Designing a minibinder against a VOC domain-containing protein from an Acidimicrobiia bacterium

Target sequence: MEIKRISWLGSSTDDRAAMTAFFRDQLGMTLTVDVKGFSRLTTSNGDRIEFFGPDSVEHDQLDTGPVAGFLVDDVAASRQELIDAGVTSCTEIEHSNDGHRWFYFRAPDVNFYELCETPEPRPVKSSRP

Starting binder: GPRFEIRSLRFRSEKQKIGPRIAVLQAESQLRNDEGARNFEILEVTISPDARTATVKVSAEVN

Every structure and binding outcome here is a prediction from computer-built complexes, and none was measured.

Mutant 1. Q16R with Q26R was likely a setback against the parent, the best design to date. Loop residue Q16 had rested on the target's H95 and hydrogen-bonded to its backbone, whereas arginine bonded to the I93 backbone. In the first helix, R26 kept target S96 but lost N97. Binder R21 also lost target W102 and its salt bridge to E114, which gains elsewhere apparently failed to offset.

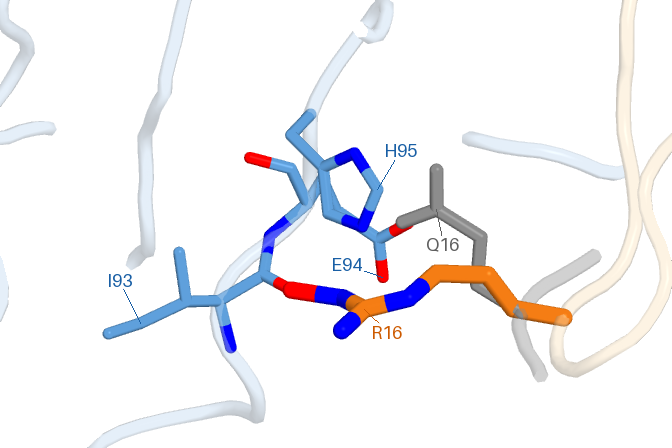
Q16R near target I93, E94 and H95, with the old side chain gray, the new one orange and target residues blue. In every panel, a dashed line is a polar contact in that particular model; the description keeps to bonds found in a majority of the models.

Mutant 2. After K17I and E28R, the binder was predicted to bind far more loosely, with no reliable docking. Loop residue K17 had made no lasting contact, but E28, on the helix, had formed a salt bridge with target R40. Setting another arginine against R40 was the likelier problem.

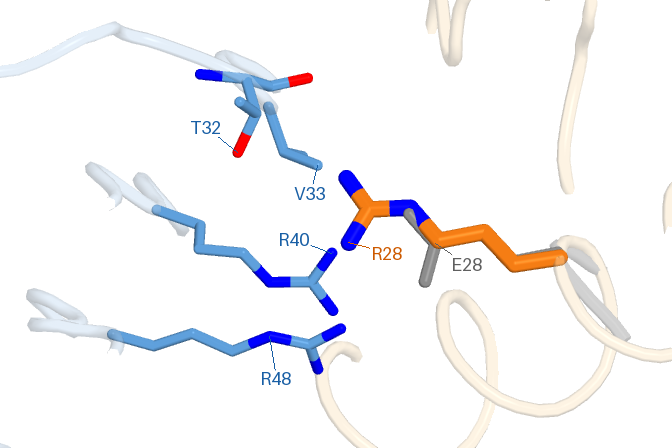
E28R laid onto the parent's pose, near target V33, R40 and R48.

Mutant 3. With R21I and I42W in place, predicted binding fell sharply and the pose became uncertain. From the helix, R21 had lain among the target's aromatic W8, F38, F52 and W102 while pairing with E50 and E114. Isoleucine offers neither that reach nor the charge. Tryptophan might also have crowded target V33, which I42 had met from the second strand.

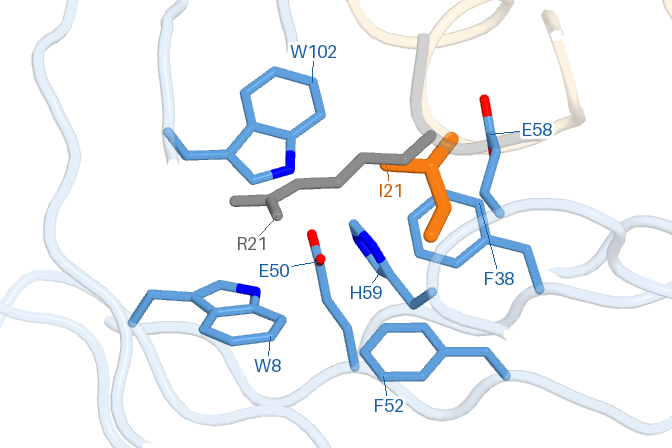
R21I among target W8, F38, E50, F52 and W102.

Mutant 4. For R32T with N39I, the takeaway was much poorer predicted binding and no credible pose. Neither R32 in the helix nor N39 in the second strand had consistently touched the target, so the contacts left this unexplained.

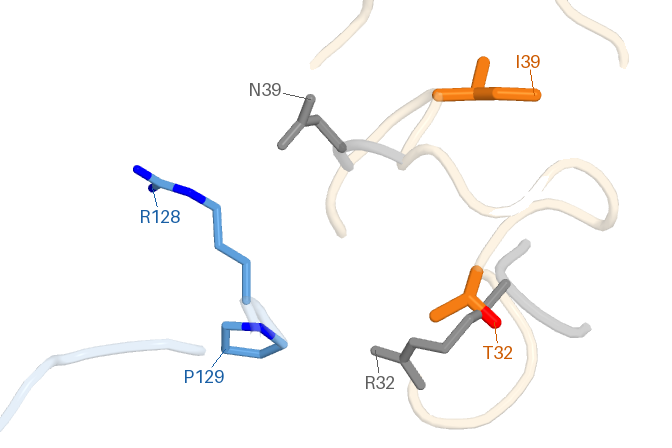
R32T and N39I laid onto the parent's pose, with target R128 and P129.

Mutant 5. The Q16Y, L25V variant was a weaker binder than the parent in the model. Tyrosine still leaned on target H95 but lost the backbone hydrogen bond. Helix residue L25 had nestled against target S96, H100 and W102, while the shorter valine only grazed its surroundings, probably underfilling the space. Binder R21 again lost W102 and E114.

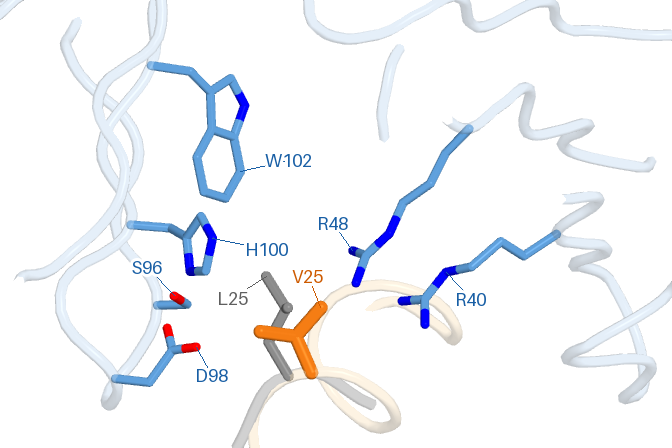
L25V near target S96, H100 and W102.

Mutant 6. R21T with I42L was likely a major setback, leaving no dependable pose. Leucine was a mild change beside target V33, so suspicion fell on threonine, too short and uncharged to replace arginine's pairing with target E50 and E114.

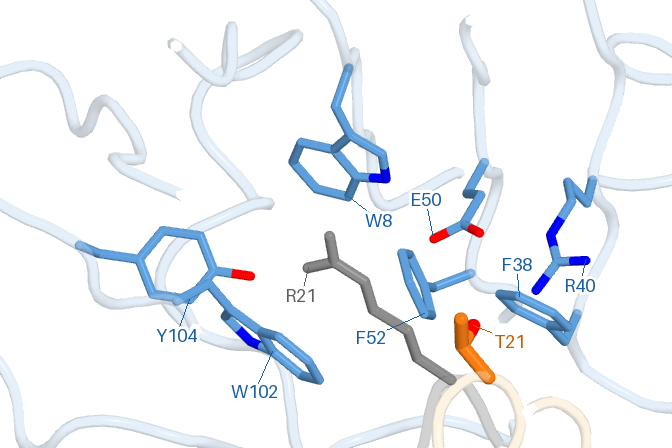
R21T laid onto the parent's pose, near target W8, F38, E50 and W102.

Mutant 7. After E28F and R32L, the binder was expected to hold far more loosely, and its placement was unresolved. Phenylalanine could not preserve the salt bridge to target R40. That was a plausible cause, though binder R32 had also been replaced in the much poorer mutant 4.

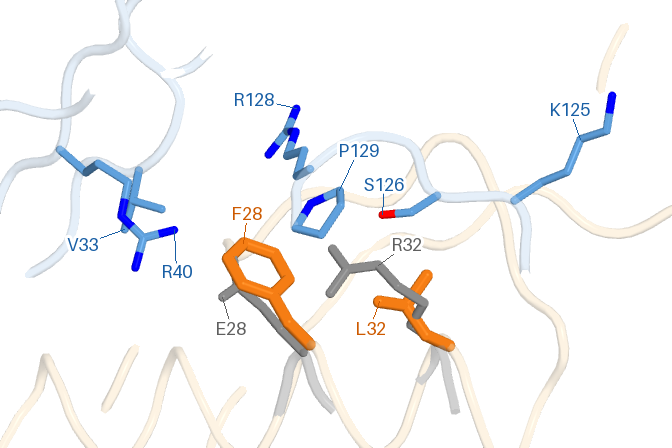
E28F and R32L with target V33, R40 and R128.

Mutant 8. With Q16Y and E28Q in place, computed binding dropped steeply and no convincing complex emerged. Y16 had allowed a pose in mutant 5, which pointed toward E28Q. Glutamine keeps glutamate's size, suggesting that the negative charge facing target R40 was what mattered.

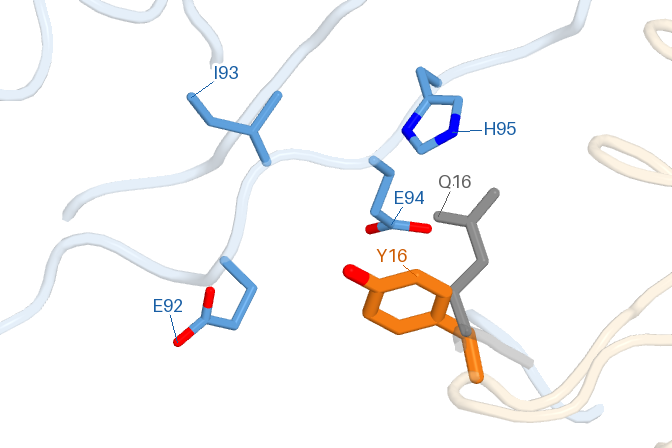
Q16Y beside target I93, E94 and H95.

Mutant 9. The verdict on V24W with E44V was a large predicted loss, without a trustworthy pose. Helix residue V24 had fitted against target V33 and F38, where tryptophan may have been too bulky. E44, in the second strand, had only brushed target V35.

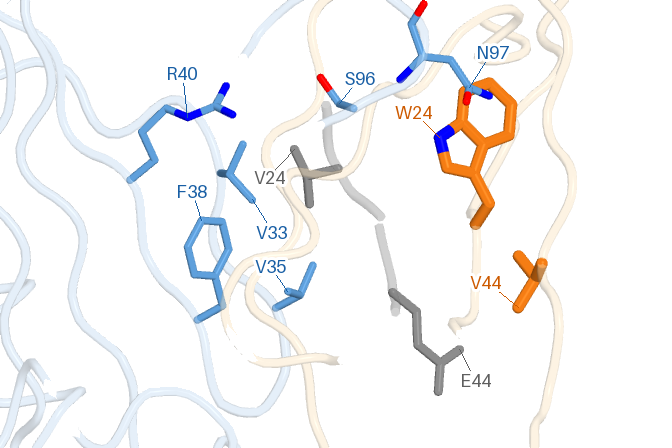
V24W and E44V laid onto the parent's pose, with target V33, V35 and F38.

Mutant 10. The R21P, I42A variant was predicted to be much weaker than the parent and could not be placed reliably. Proline removed arginine's salt bridges and aromatic packing, and could have distorted the helix. Alanine also offered target V33 little to rest against.

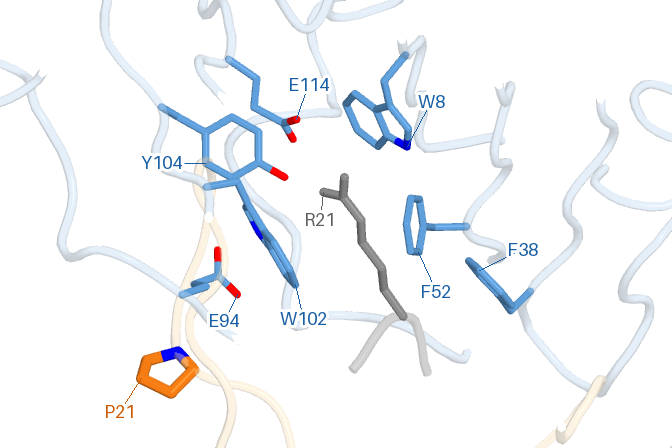
R21P laid onto the parent's pose, near target W8, F52, W102 and E114.

Mutant 11. R21M with L43Y was likely a setback, although the complex stayed defined. Methionine lay against target F38, F52, H59 and W102, and its backbone hydrogen-bonded to E58, but W8 and the salt bridges were gone. A long, flexible chain seemed to supply part of arginine's role. In the second strand, tyrosine lost L43's faint contact with target D34 and V35.

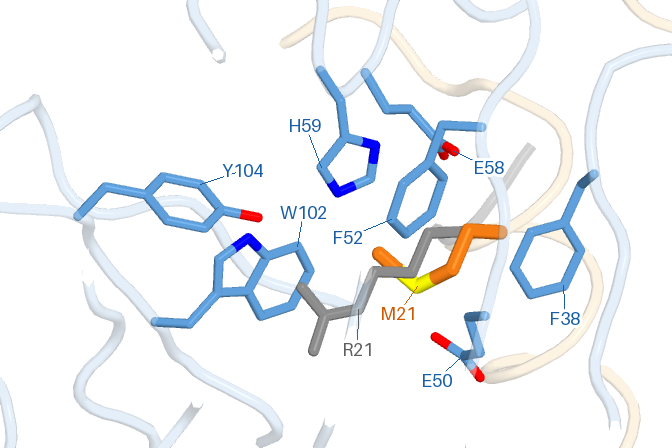
R21M among target F38, E50, F52, H59 and W102.

Mutant 12. After I18L and N33F, the binder was predicted to bind more tightly, and this became the parent. Neither original residue had held a stable contact. In the loop, L18 just brushed target V57. On the helix, F33 lay against target R122 and V124 and made a main-chain hydrogen bond with K125. That new hold on the target's tail probably mattered more, though the swaps were not tested separately.

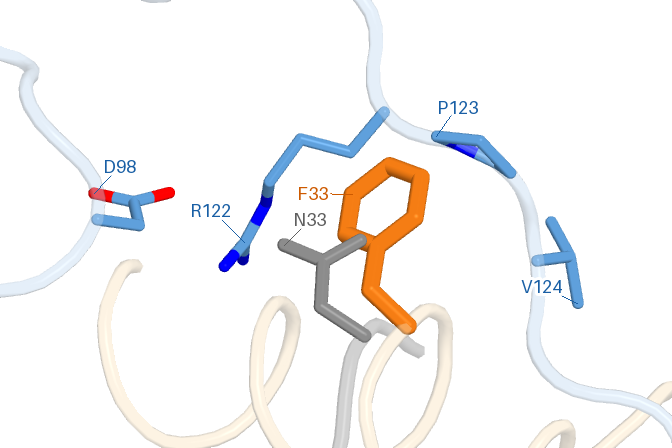
N33F near target R122, P123 and V124.

Mutant 13. With L18I and R21N in place, predicted binding fell far below the new parent's, with no settled pose. L18I merely restored the starting residue, so asparagine was the main suspect. Short and neutral, it could hardly reproduce R21's packing, its salt bridges or the hydrogen bond it now made to target Y104.

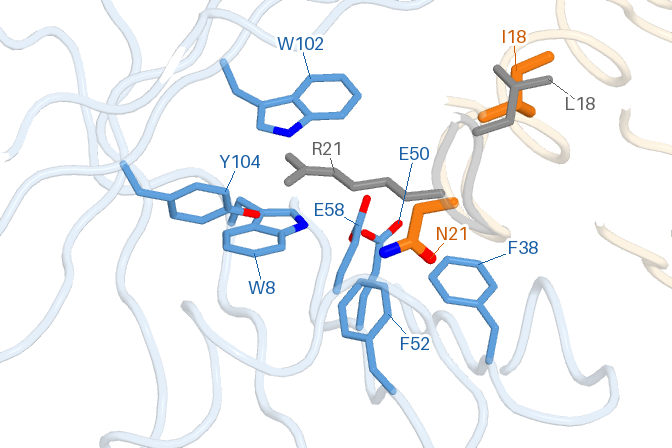
R21N and L18I laid onto the parent's pose, with target W8, E50, W102 and Y104.

Mutant 14. For Q16W with R21F, the upshot was a severe decline in modelled binding and an indeterminate pose. Phenylalanine might have suited the target's aromatic residues, but it could not pair with E50 or E114. Tryptophan also displaced the glutamine that had bonded to the target's H95 backbone.

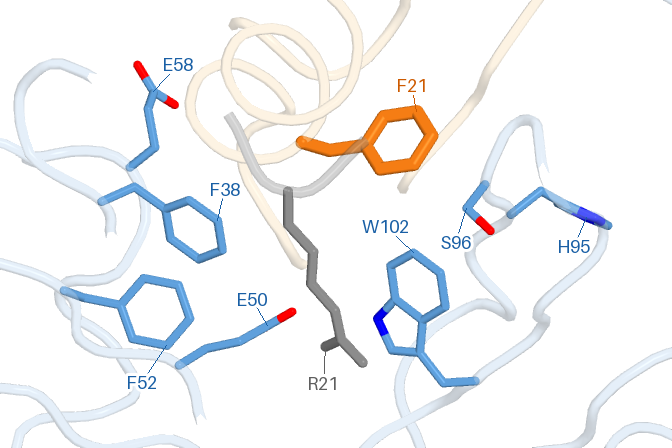
R21F near target F38, E50, F52 and W102.

Mutant 15. The P20F, I22T variant was a stronger predicted binder than the parent and replaced it. Early in the helix, P20 had touched target F38 and F52. Phenylalanine kept these, added G37 and S56, and hydrogen-bonded through its backbone to E58, as R21 now did too. T22 met target S96, where I22 had met W102. Binder R21 lost its bond to Y104, and V24 lost target V33. The ring's broader coverage plausibly helped, but threonine may have contributed.

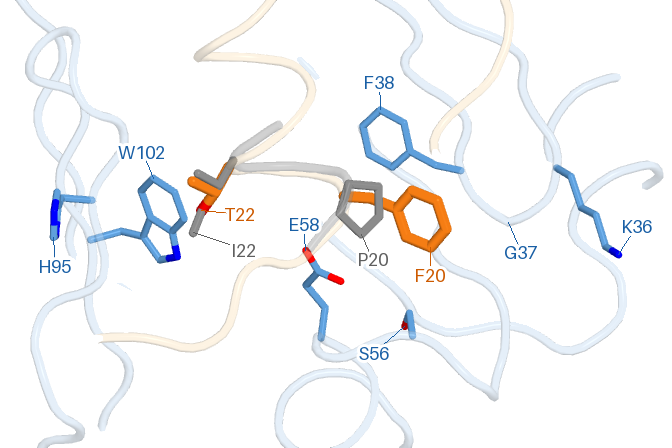
P20F and I22T with target G37, F38, S56, E58 and W102.

Mutant 16. Q26N with R38D was likely a wash, so the parent stayed. Asparagine kept the contact and backbone hydrogen bond that Q26 by then made with target N97, giving up only S96. Binder position 38, in a loop, had no persistent contact with either charge.

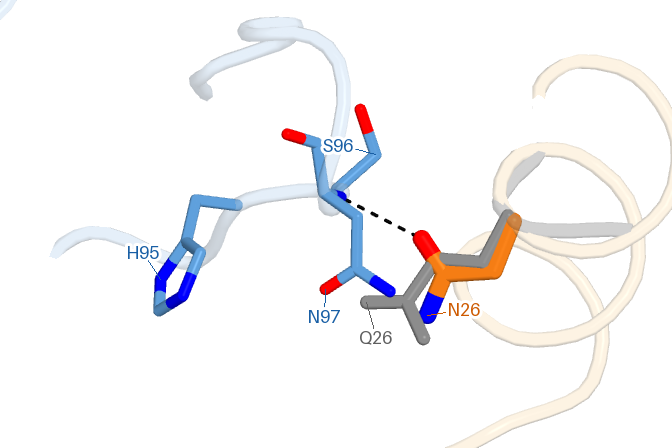
Q26N beside target H95, S96 and N97.

The best design was mutant 15, carrying I18L, P20F, I22T and N33F. It was predicted to bind far better than the start, through a confidently modelled interface.

Final binder: GPRFEIRSLRFRSEKQKLGFRTAVLQAESQLRFDEGARNFEILEVTISPDARTATVKVSAEVN

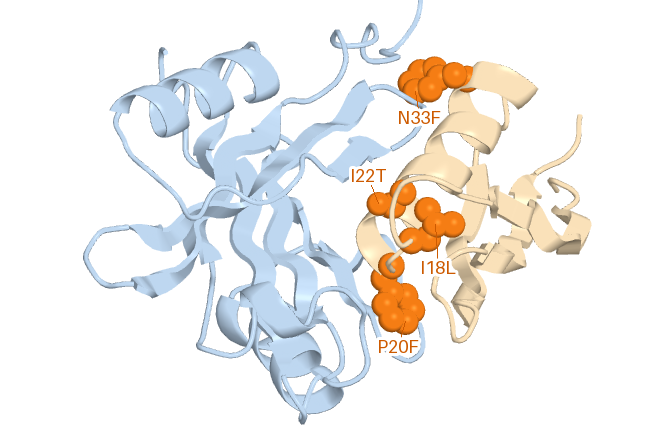
The final complex, with the target pale blue, the binder pale orange and side chains changed from the start as orange spheres.

The predictions favor an interface carried by the binder's first helix, though paired swaps make each position's share an inference. At its center, arginine 21 lies against target W8, F52 and W102 and pairs with E50 and E114, while glutamate 28 meets target R40. Around them, the models favor an aromatic ring at 20 against target F38 and F52, a compact valine at 24 against F38, leucine at 25 against H100 and W102, and phenylalanine at 33 against R122.

At the edges, glutamine suits position 16 by the target's H95 backbone, threonine fits 22 by S96, and either amide serves at 26 by N97. Binder I42 and V45 add hydrophobic contact with target V33 and V35. The changes to avoid, by these predictions, are removing the charge at 21 or 28, enlarging 24 and shortening 25. Even residues without target contacts, such as binder R32 and N39, should not be assumed free to change.